# Side-chain swaps in a minibinder against a Triticum DRBM domain-containing protein

Target, DRBM domain-containing protein from Triticum: MFTSKLHNLCQKLRWPAPANADRREGPDHAPTFHATVAVGPAVFRSPAAPRPRTRKQVRDLAARAAFEDLAGWEAPPQLLPETQVPYKCQLQDYAQKRQKDLPLYHTIQSGPLHLPMFRSTVTIDGRTFESPKDYNTKKKAESAAAAAALMALADQAKPLEKMLLCFTGQRLGAWR

Starting binder, the first reference: SAVLEFFLELAKLLPSEDAQQELMSQFIQGRRFARRLAKKGKEVTDEQFMAFMRRQADEILERGRRRQ

Here is the predicted structure of the unmutated complex.
Amino acid sequence: MFTSKLHNLCQKLRWPAPANADRREGPDHAPTFHATVAVGPAVFRSPAAPRPRTRKQVRDLAARAAFEDLAGWEAPPQLLPETQVPYKCQLQDYAQKRQKDLPLYHTIQSGPLHLPMFRSTVTIDGRTFESPKDYNTKKKAESAAAAAALMALADQAKPLEKMLLCFTGQRLGAWR
Amino acid sequence: SAVLEFFLELAKLLPSEDAQQELMSQFIQGRRFARRLAKKGKEVTDEQFMAFMRRQADEILERGRRRQ
Repeated sequence: MFTSKLHNLCQKLRWPAPANADRREGPDHAPTFHATVAVGPAVFRSPAAPRPRTRKQVRDLAARAAFEDLAGWEAPPQLLPETQVPYKCQLQDYAQKRQKDLPLYHTIQSGPLHLPMFRSTVTIDGRTFESPKDYNTKKKAESAAAAAALMALADQAKPLEKMLLCFTGQRLGAWR
Repeated sequence: SAVLEFFLELAKLLPSEDAQQELMSQFIQGRRFARRLAKKGKEVTDEQFMAFMRRQADEILERGRRRQ
């Protein structure tokens, strides 16, 4: 059944278990049933049908709709260790899938020579995003810039860059 | 946006930077999936997305309690 398959996919993604709901409509002698299932951030619905269906049938149809969309989707690797978060890889994939120029990074070093600090920007699709703070390695600064870009592109809002800087504790007015 | 503001309020409830980064990763994943569905004509509302984020924050908090 698709309900079990859907549950297993949600577990692999570390998403909440699917949440089902259904309702009965129409007259008592000819009831129709409709179902929904919440999967991650989305809700899937049983398709409308001209023939009567049972509650169980409509629940499975909603689960099938969710499973078919979810099974074909490849989530970025969240199962990697925290030190191996692939934000730069995710941003590159974003650009390639949209046939855009690859992300371009620029890093500024600052601080005393024995304690160098790094701040990076990344430019993608004509937009520039900055790492939220100074980091002790260039690699960390570039990954942070990529994370800022992914957050902003996922939400499609410029205020996101400022909110990310506030969230990470970074001073506003980032390096140019 | 209301979704980003809601995320920031949820993140304040988390006890560690690691927990906050986990919630941020789930935000990015969830928004990417929602955009993929939108290309197929399936809309994820802000309310649906915020409910998902609340559930993820609760799960992160619950795992932290089990470790204490």

All structures and binding effects described here are computed, not measured.

## 1. Q26L and F33Y

The binder is changed by Q26L and F33Y, and predicted binding is severely impaired. In the reference, binder Q26 hydrogen-bonds to target W15, while F33, also in helix 2, lies among target W15, P41, L70 and W73. Leucine cannot form that bond, and tyrosine brings a hydroxyl into nonpolar surroundings. Either could be responsible, as the mutant yields no reliable pose.

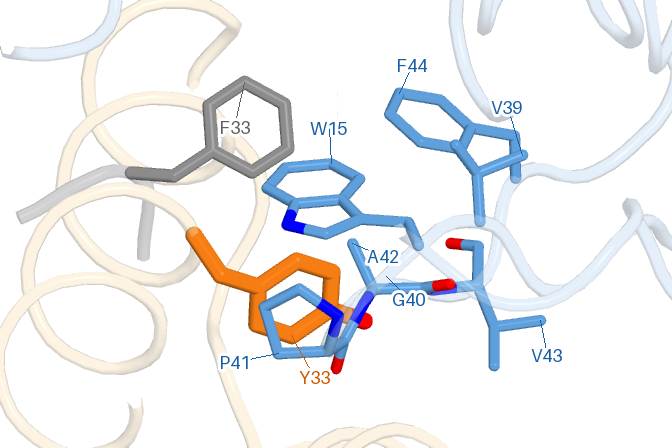
F33Y laid onto the earlier design's pose near target W15, P41 and F44, with the old side chain gray, the new one orange and target residues blue. Only one of the repeated predictions is pictured each time, with dashes for its possible hydrogen bonds; the description keeps to bonds found in a majority of the models.

## 2. R36V

R36V probably impairs binding. Binder R36, in helix 2, rests against target W73 and hydrogen-bonds to the backbone of target G72. Valine keeps the W73 contact but is short and has no side-chain donor, so the lost bond is a plausible cause. Binder R32 also loses contact with target P76.

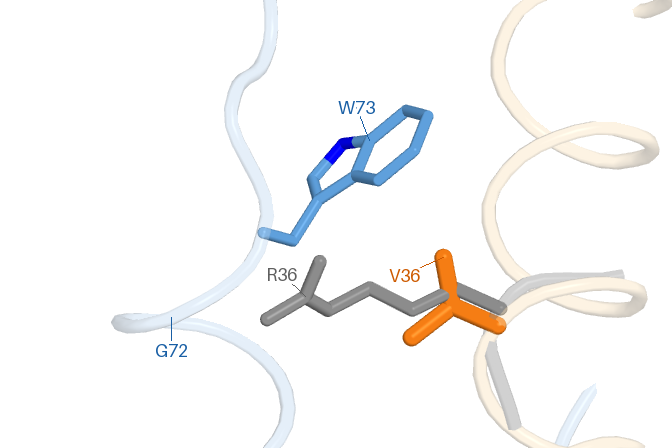
R36V beside target G72 and W73.

## 3. F52Q

With F52Q, predicted target engagement falls far below that of the reference. Binder F52, in helix 3, covers target W15, P16, G40 and P41. The mutant cannot be placed with confidence, but a flexible amide is presumably a poor substitute for an aromatic ring on this largely nonpolar patch.

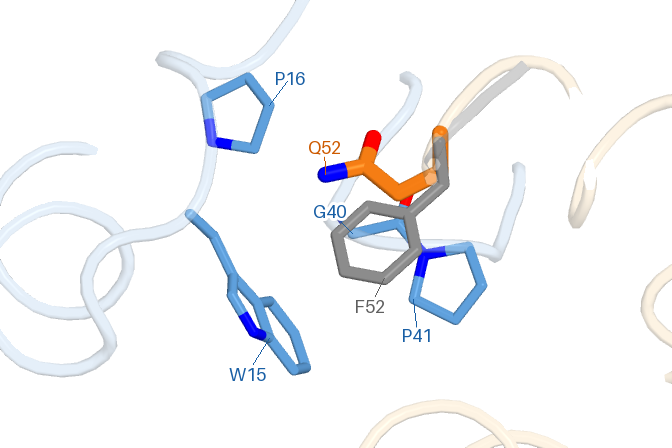
F52Q laid onto the earlier design's pose, with target W15, P16, G40 and P41.

## 4. Q21M and F27H

Carrying Q21M and F27H, the binder forms a stronger predicted interaction than the reference does. Both swaps lie in helix 2. Binder Q21 has no persistent target contact, whereas methionine reaches target A147 and M151, plausibly burying more nonpolar surface. Binder position 27 leaves target M151 and D155 for M163.

The pose shifts, adding hydrogen bonds from binder Q29 to target W15 and from binder R32 to the target A154 backbone, while binder S1 loses its bond to target D155. Neither swap can be credited alone. This mutant becomes the reference.

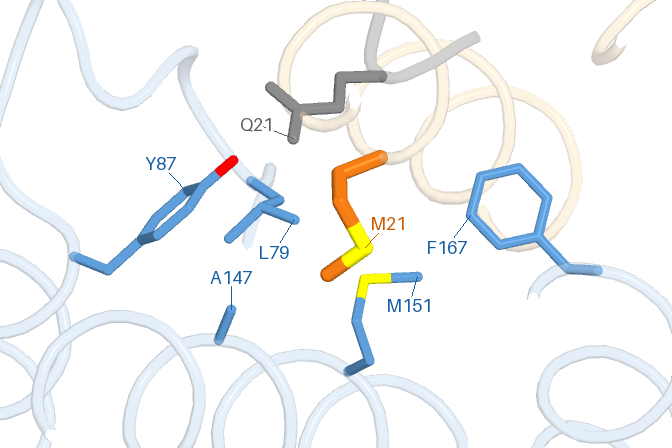
Q21M with target Y87, A147 and M151.

## 5. S25K and L37M

For the modelled complex, S25K with L37M is a strongly affinity-reducing change. In helix 2 of the reference, S25 touches target L79 and hydrogen-bonds to its backbone, and L37 contacts target F44 and D69. Lysine may be too long for the close approach serine makes, and methionine may fit less snugly than leucine. No dependable pose emerges to distinguish these explanations.

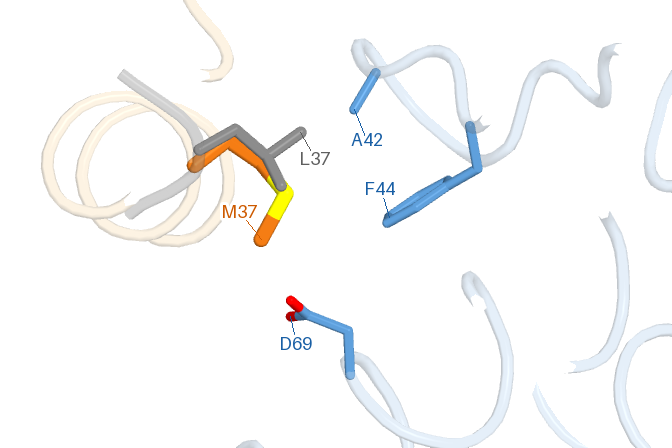
L37M near target A42, F44 and D69.

## 6. Q29M and K40L

The binder is changed by Q29M and K40L, with no net effect on predicted binding. In a shifted pose, binder M29 gives up glutamine's hydrogen bond to target W15 and nestles among target L13, W15, W73 and L79. Binder L40, further along helix 2, loses lysine's salt bridge to target D69 and only grazes that residue. Better nonpolar burial may offset the lost charge pair. Neither swap is kept.

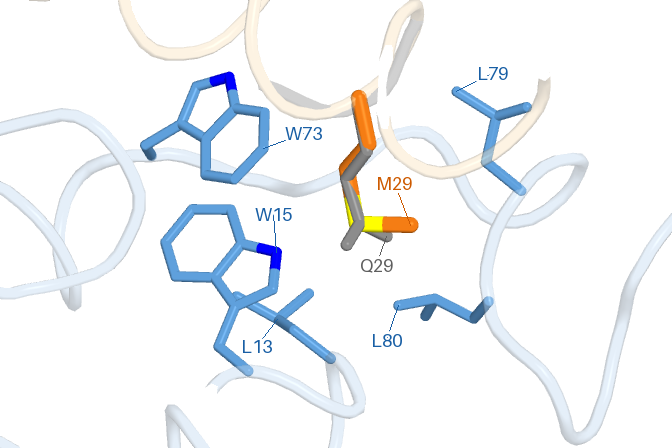
Q29M with target L13, W15, W73 and L79, the old binder laid onto the new pose.

## 7. I28A

I28A probably weakens binding. Binder I28, in helix 2, leans against target M151 and D155, whereas alanine merely brushes target A154. The pose shifts, and binder M24 also loses target M151. The position appears to need enough nonpolar bulk to reach this target helix.

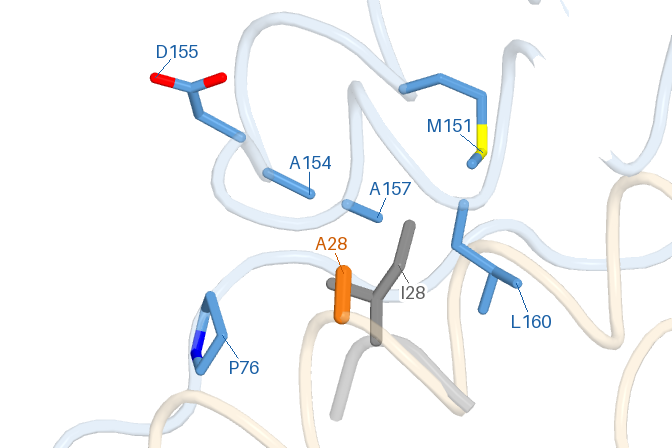
I28A near target M151, A154 and D155.

## 8. M24A and R36Y

With M24A and R36Y, predicted target engagement improves on the reference. Binder Y36 retains the hydrogen bond that arginine now makes to the target D69 backbone, and extends its contacts from target W73 to D69 and G72. Binder A24, also in helix 2, gives up methionine's contacts with target L164 and F167 and scarcely reaches M151.

Tyrosine's combination of a broad ring and a donor is an attractive explanation, but its contribution is not isolated. Both swaps enter the reference.

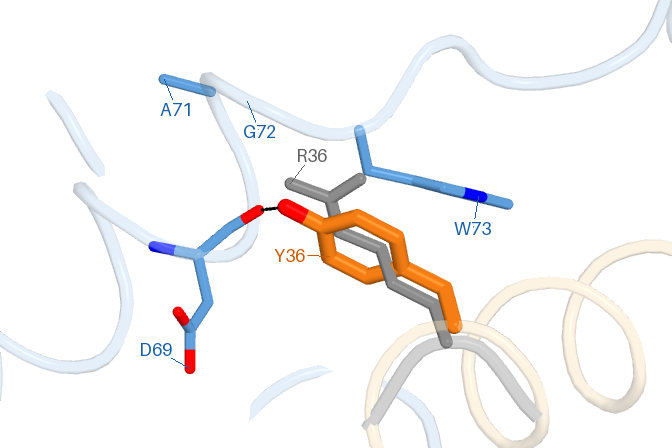
R36Y with target D69, G72 and W73.

## 9. Q26K and Y36L

Carrying Q26K and Y36L, the binder forms a far weaker predicted interaction than the reference does, in a different pose. Binder L36 loses the bond to the target D69 backbone and only skims target W73. This echoes R36V, another aliphatic side chain without a donor. Binder position 26 makes only marginal contacts before and after, with target R14 and Q78 and then L80, so these reveal little about lysine's share.

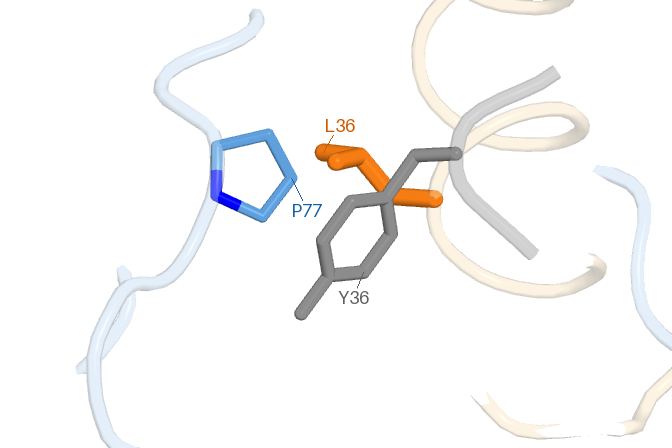
Y36L with target P77, the old binder laid onto the new pose.

## 10. Q29L

For the modelled complex, Q29L is an affinity-enhancing change. Binder Q29 hydrogen-bonds to target W15 and contacts P76 and Q78. Leucine instead settles among target L13, W15, W73 and L79, where nonpolar burial seems to outweigh the lost bond. Methionine reaches the same residues in mutant 6, where K40L may mask a benefit.

The pose shifts, bringing binder L4 and F7 of helix 1 against target M151 and binder E17 against target Y135, while binder M21 leaves target A147. The mutant becomes the reference.

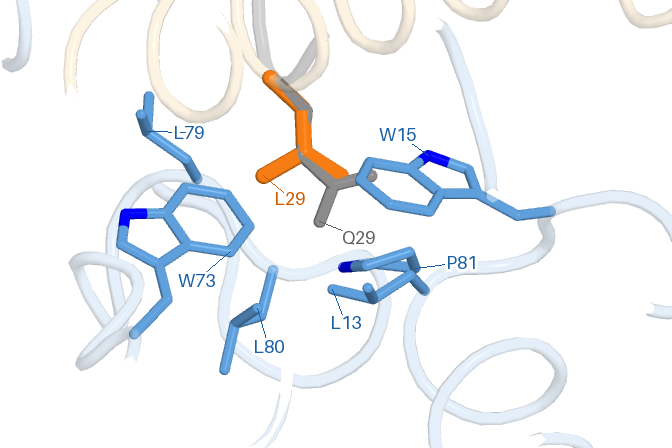
Q29L with target L13, W15, W73 and L79, the old binder laid onto the new pose.

## 11. F49H

The binder is changed by F49H, and predicted binding stays about the same. Binder F49, in helix 3, contacts only target P41, which histidine touches more lightly. Elsewhere, binder H27 gains a hydrogen bond to the target M151 backbone. Position 49 seems peripheral enough to tolerate a more polar ring. The swap is not kept.

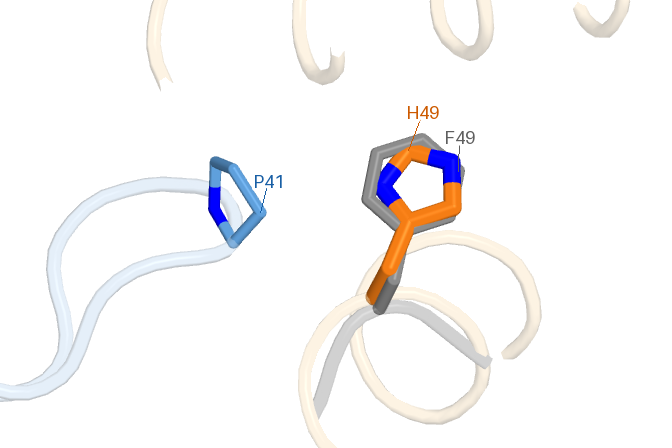
F49H beside target P41.

## 12. F52V

F52V probably impairs binding severely. Binder V52 keeps target G40 and P41 and adds P16, but does not reach W15. The pose shifts, binder L4 and F7 leave target M151, and binder E17 loses its salt bridge to target K140. Taken with F52Q, this suggests that hydrophobicity alone is insufficient and that the site needs a large ring extending to target W15.

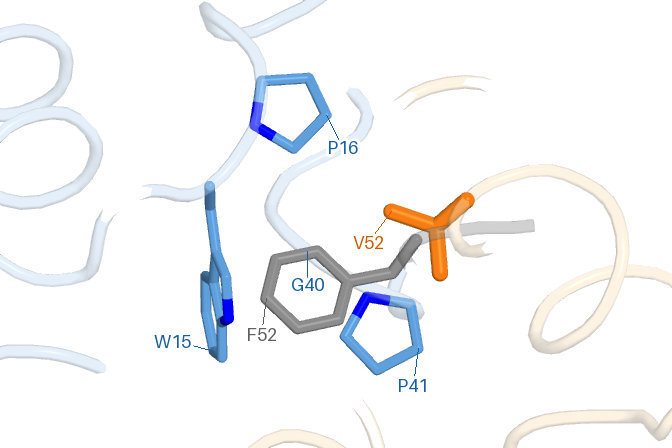
F52V with target W15, P16, G40 and P41.

## 13. S1W and Q26W

With S1W and Q26W, predicted target engagement is greatly reduced, and the pose is different. Binder Q26 now hydrogen-bonds to target W15 and the L13 backbone. Tryptophan makes neither bond and lies against target W15 and P16. At the binder's N-terminus, S1 only grazes target D155, and W1 finds no stable partner. Position 26 has more to lose and is the likelier cause, though it is not tested alone.

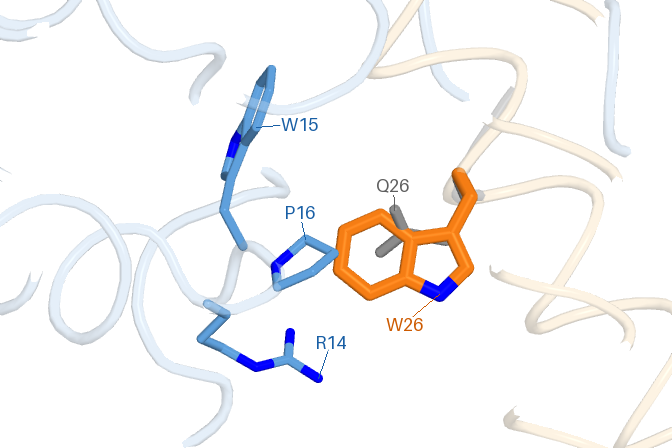
Q26W with target R14, W15 and P16, the old binder laid onto the new pose.

## 14. E17H and L37I

Carrying E17H and L37I, the binder forms a much weaker predicted interaction than the reference does. Binder E17, in helix 2, contacts target Y135 and forms salt bridges with target K133 and K140, which a mostly neutral histidine cannot replace. Isoleucine branches closer to the backbone than binder L37 and may fit differently against target F44 and D69. The mutant has no trustworthy pose, and the two effects remain unseparated.

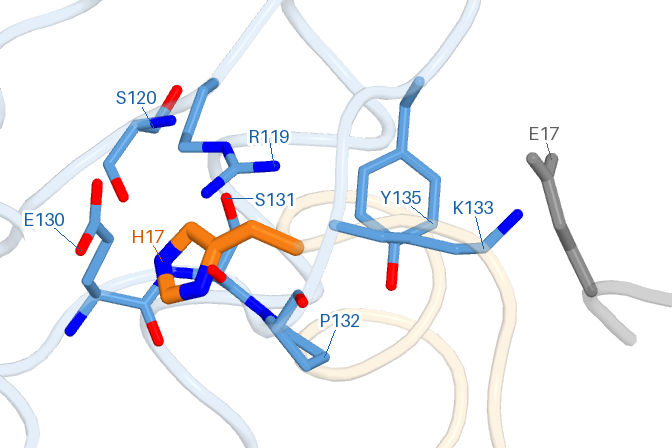
E17H laid onto the earlier design's pose, near target P132, K133 and Y135.

## 15. K42L and F49M

For the modelled complex, K42L with F49M is an affinity-reducing change. Binder K42, in the loop after helix 2, forms a salt bridge with target D69, which leucine trades for contact with target F44. Binder Y36 also loses its bond to the D69 backbone. Binder M49 preserves the contact with target P41. Since position 49 also tolerates histidine, the losses at target D69 are the more plausible cause.

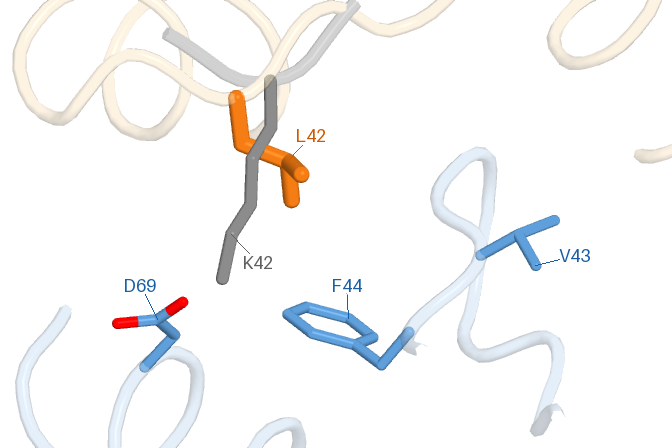
K42L near target V43, F44 and D69.

## 16. S1I and F33I

The binder is changed by S1I and F33I, and predicted binding is impaired. Binder I33 keeps target W15, P41 and W73 but loses F44 and L70, suggesting that it underfills the site. The pose shifts, with binder Y36 and L37 gaining target L70 while binder L4 and F7 lose target M151. Binder position 1 only exchanges a glancing contact with target D155 for one with R176, so F33I is the likelier, though unconfirmed, cause.

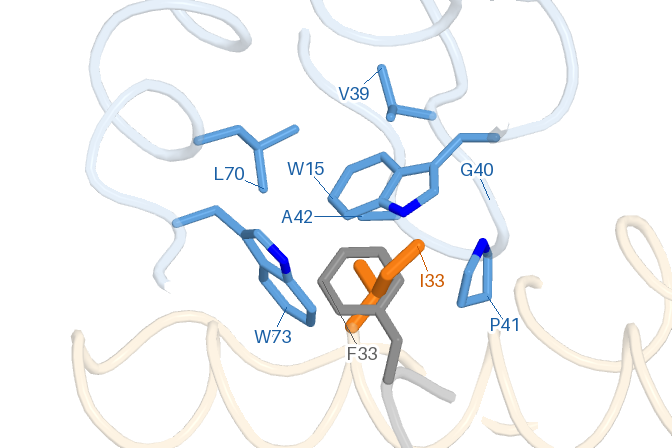
F33I with target W15, P41, L70 and W73.

## What the target asks of a binder

The best design is mutant 10, which carries Q21M, M24A, F27H, Q29L and R36Y. It has a confidently modelled interface and is predicted to bind far better than the starting binder.

Final binder: SAVLEFFLELAKLLPSEDAQMELASQHILGRRFARYLAKKGKEVTDEQFMAFMRRQADEILERGRRRQ

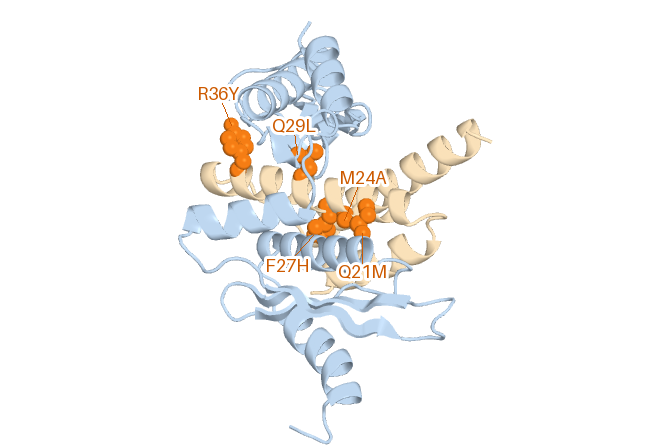
The whole final complex, with the target pale blue, the binder pale orange and side chains that differ from the start as orange spheres.

The predictions favor nonpolar side chains around target W15 and W73: leucine at binder position 29 and phenylalanine at 52 and probably 33. Binder position 28 needs nonpolar bulk against target M151, and position 36 appears to prefer a long side chain that can hydrogen-bond to the target backbone, as tyrosine does. Binder M21, against target Y87 and A144, and H27, hydrogen-bonded to target D155, are favored as a pair, while A24 is supported only alongside Y36.

Less certainly, because the evidence comes from double swaps, the predictions favor keeping binder E17 opposite target K133 and K140, binder K40 and K42 opposite target D69, and binder S25, Q26 and L37 unchanged. Binder position 49 tolerates histidine. The swaps to avoid are those that shrink the side chain at 28 or 52 or leave an aliphatic one at 36, and probably those that trade a salt bridge for an incidental nonpolar contact.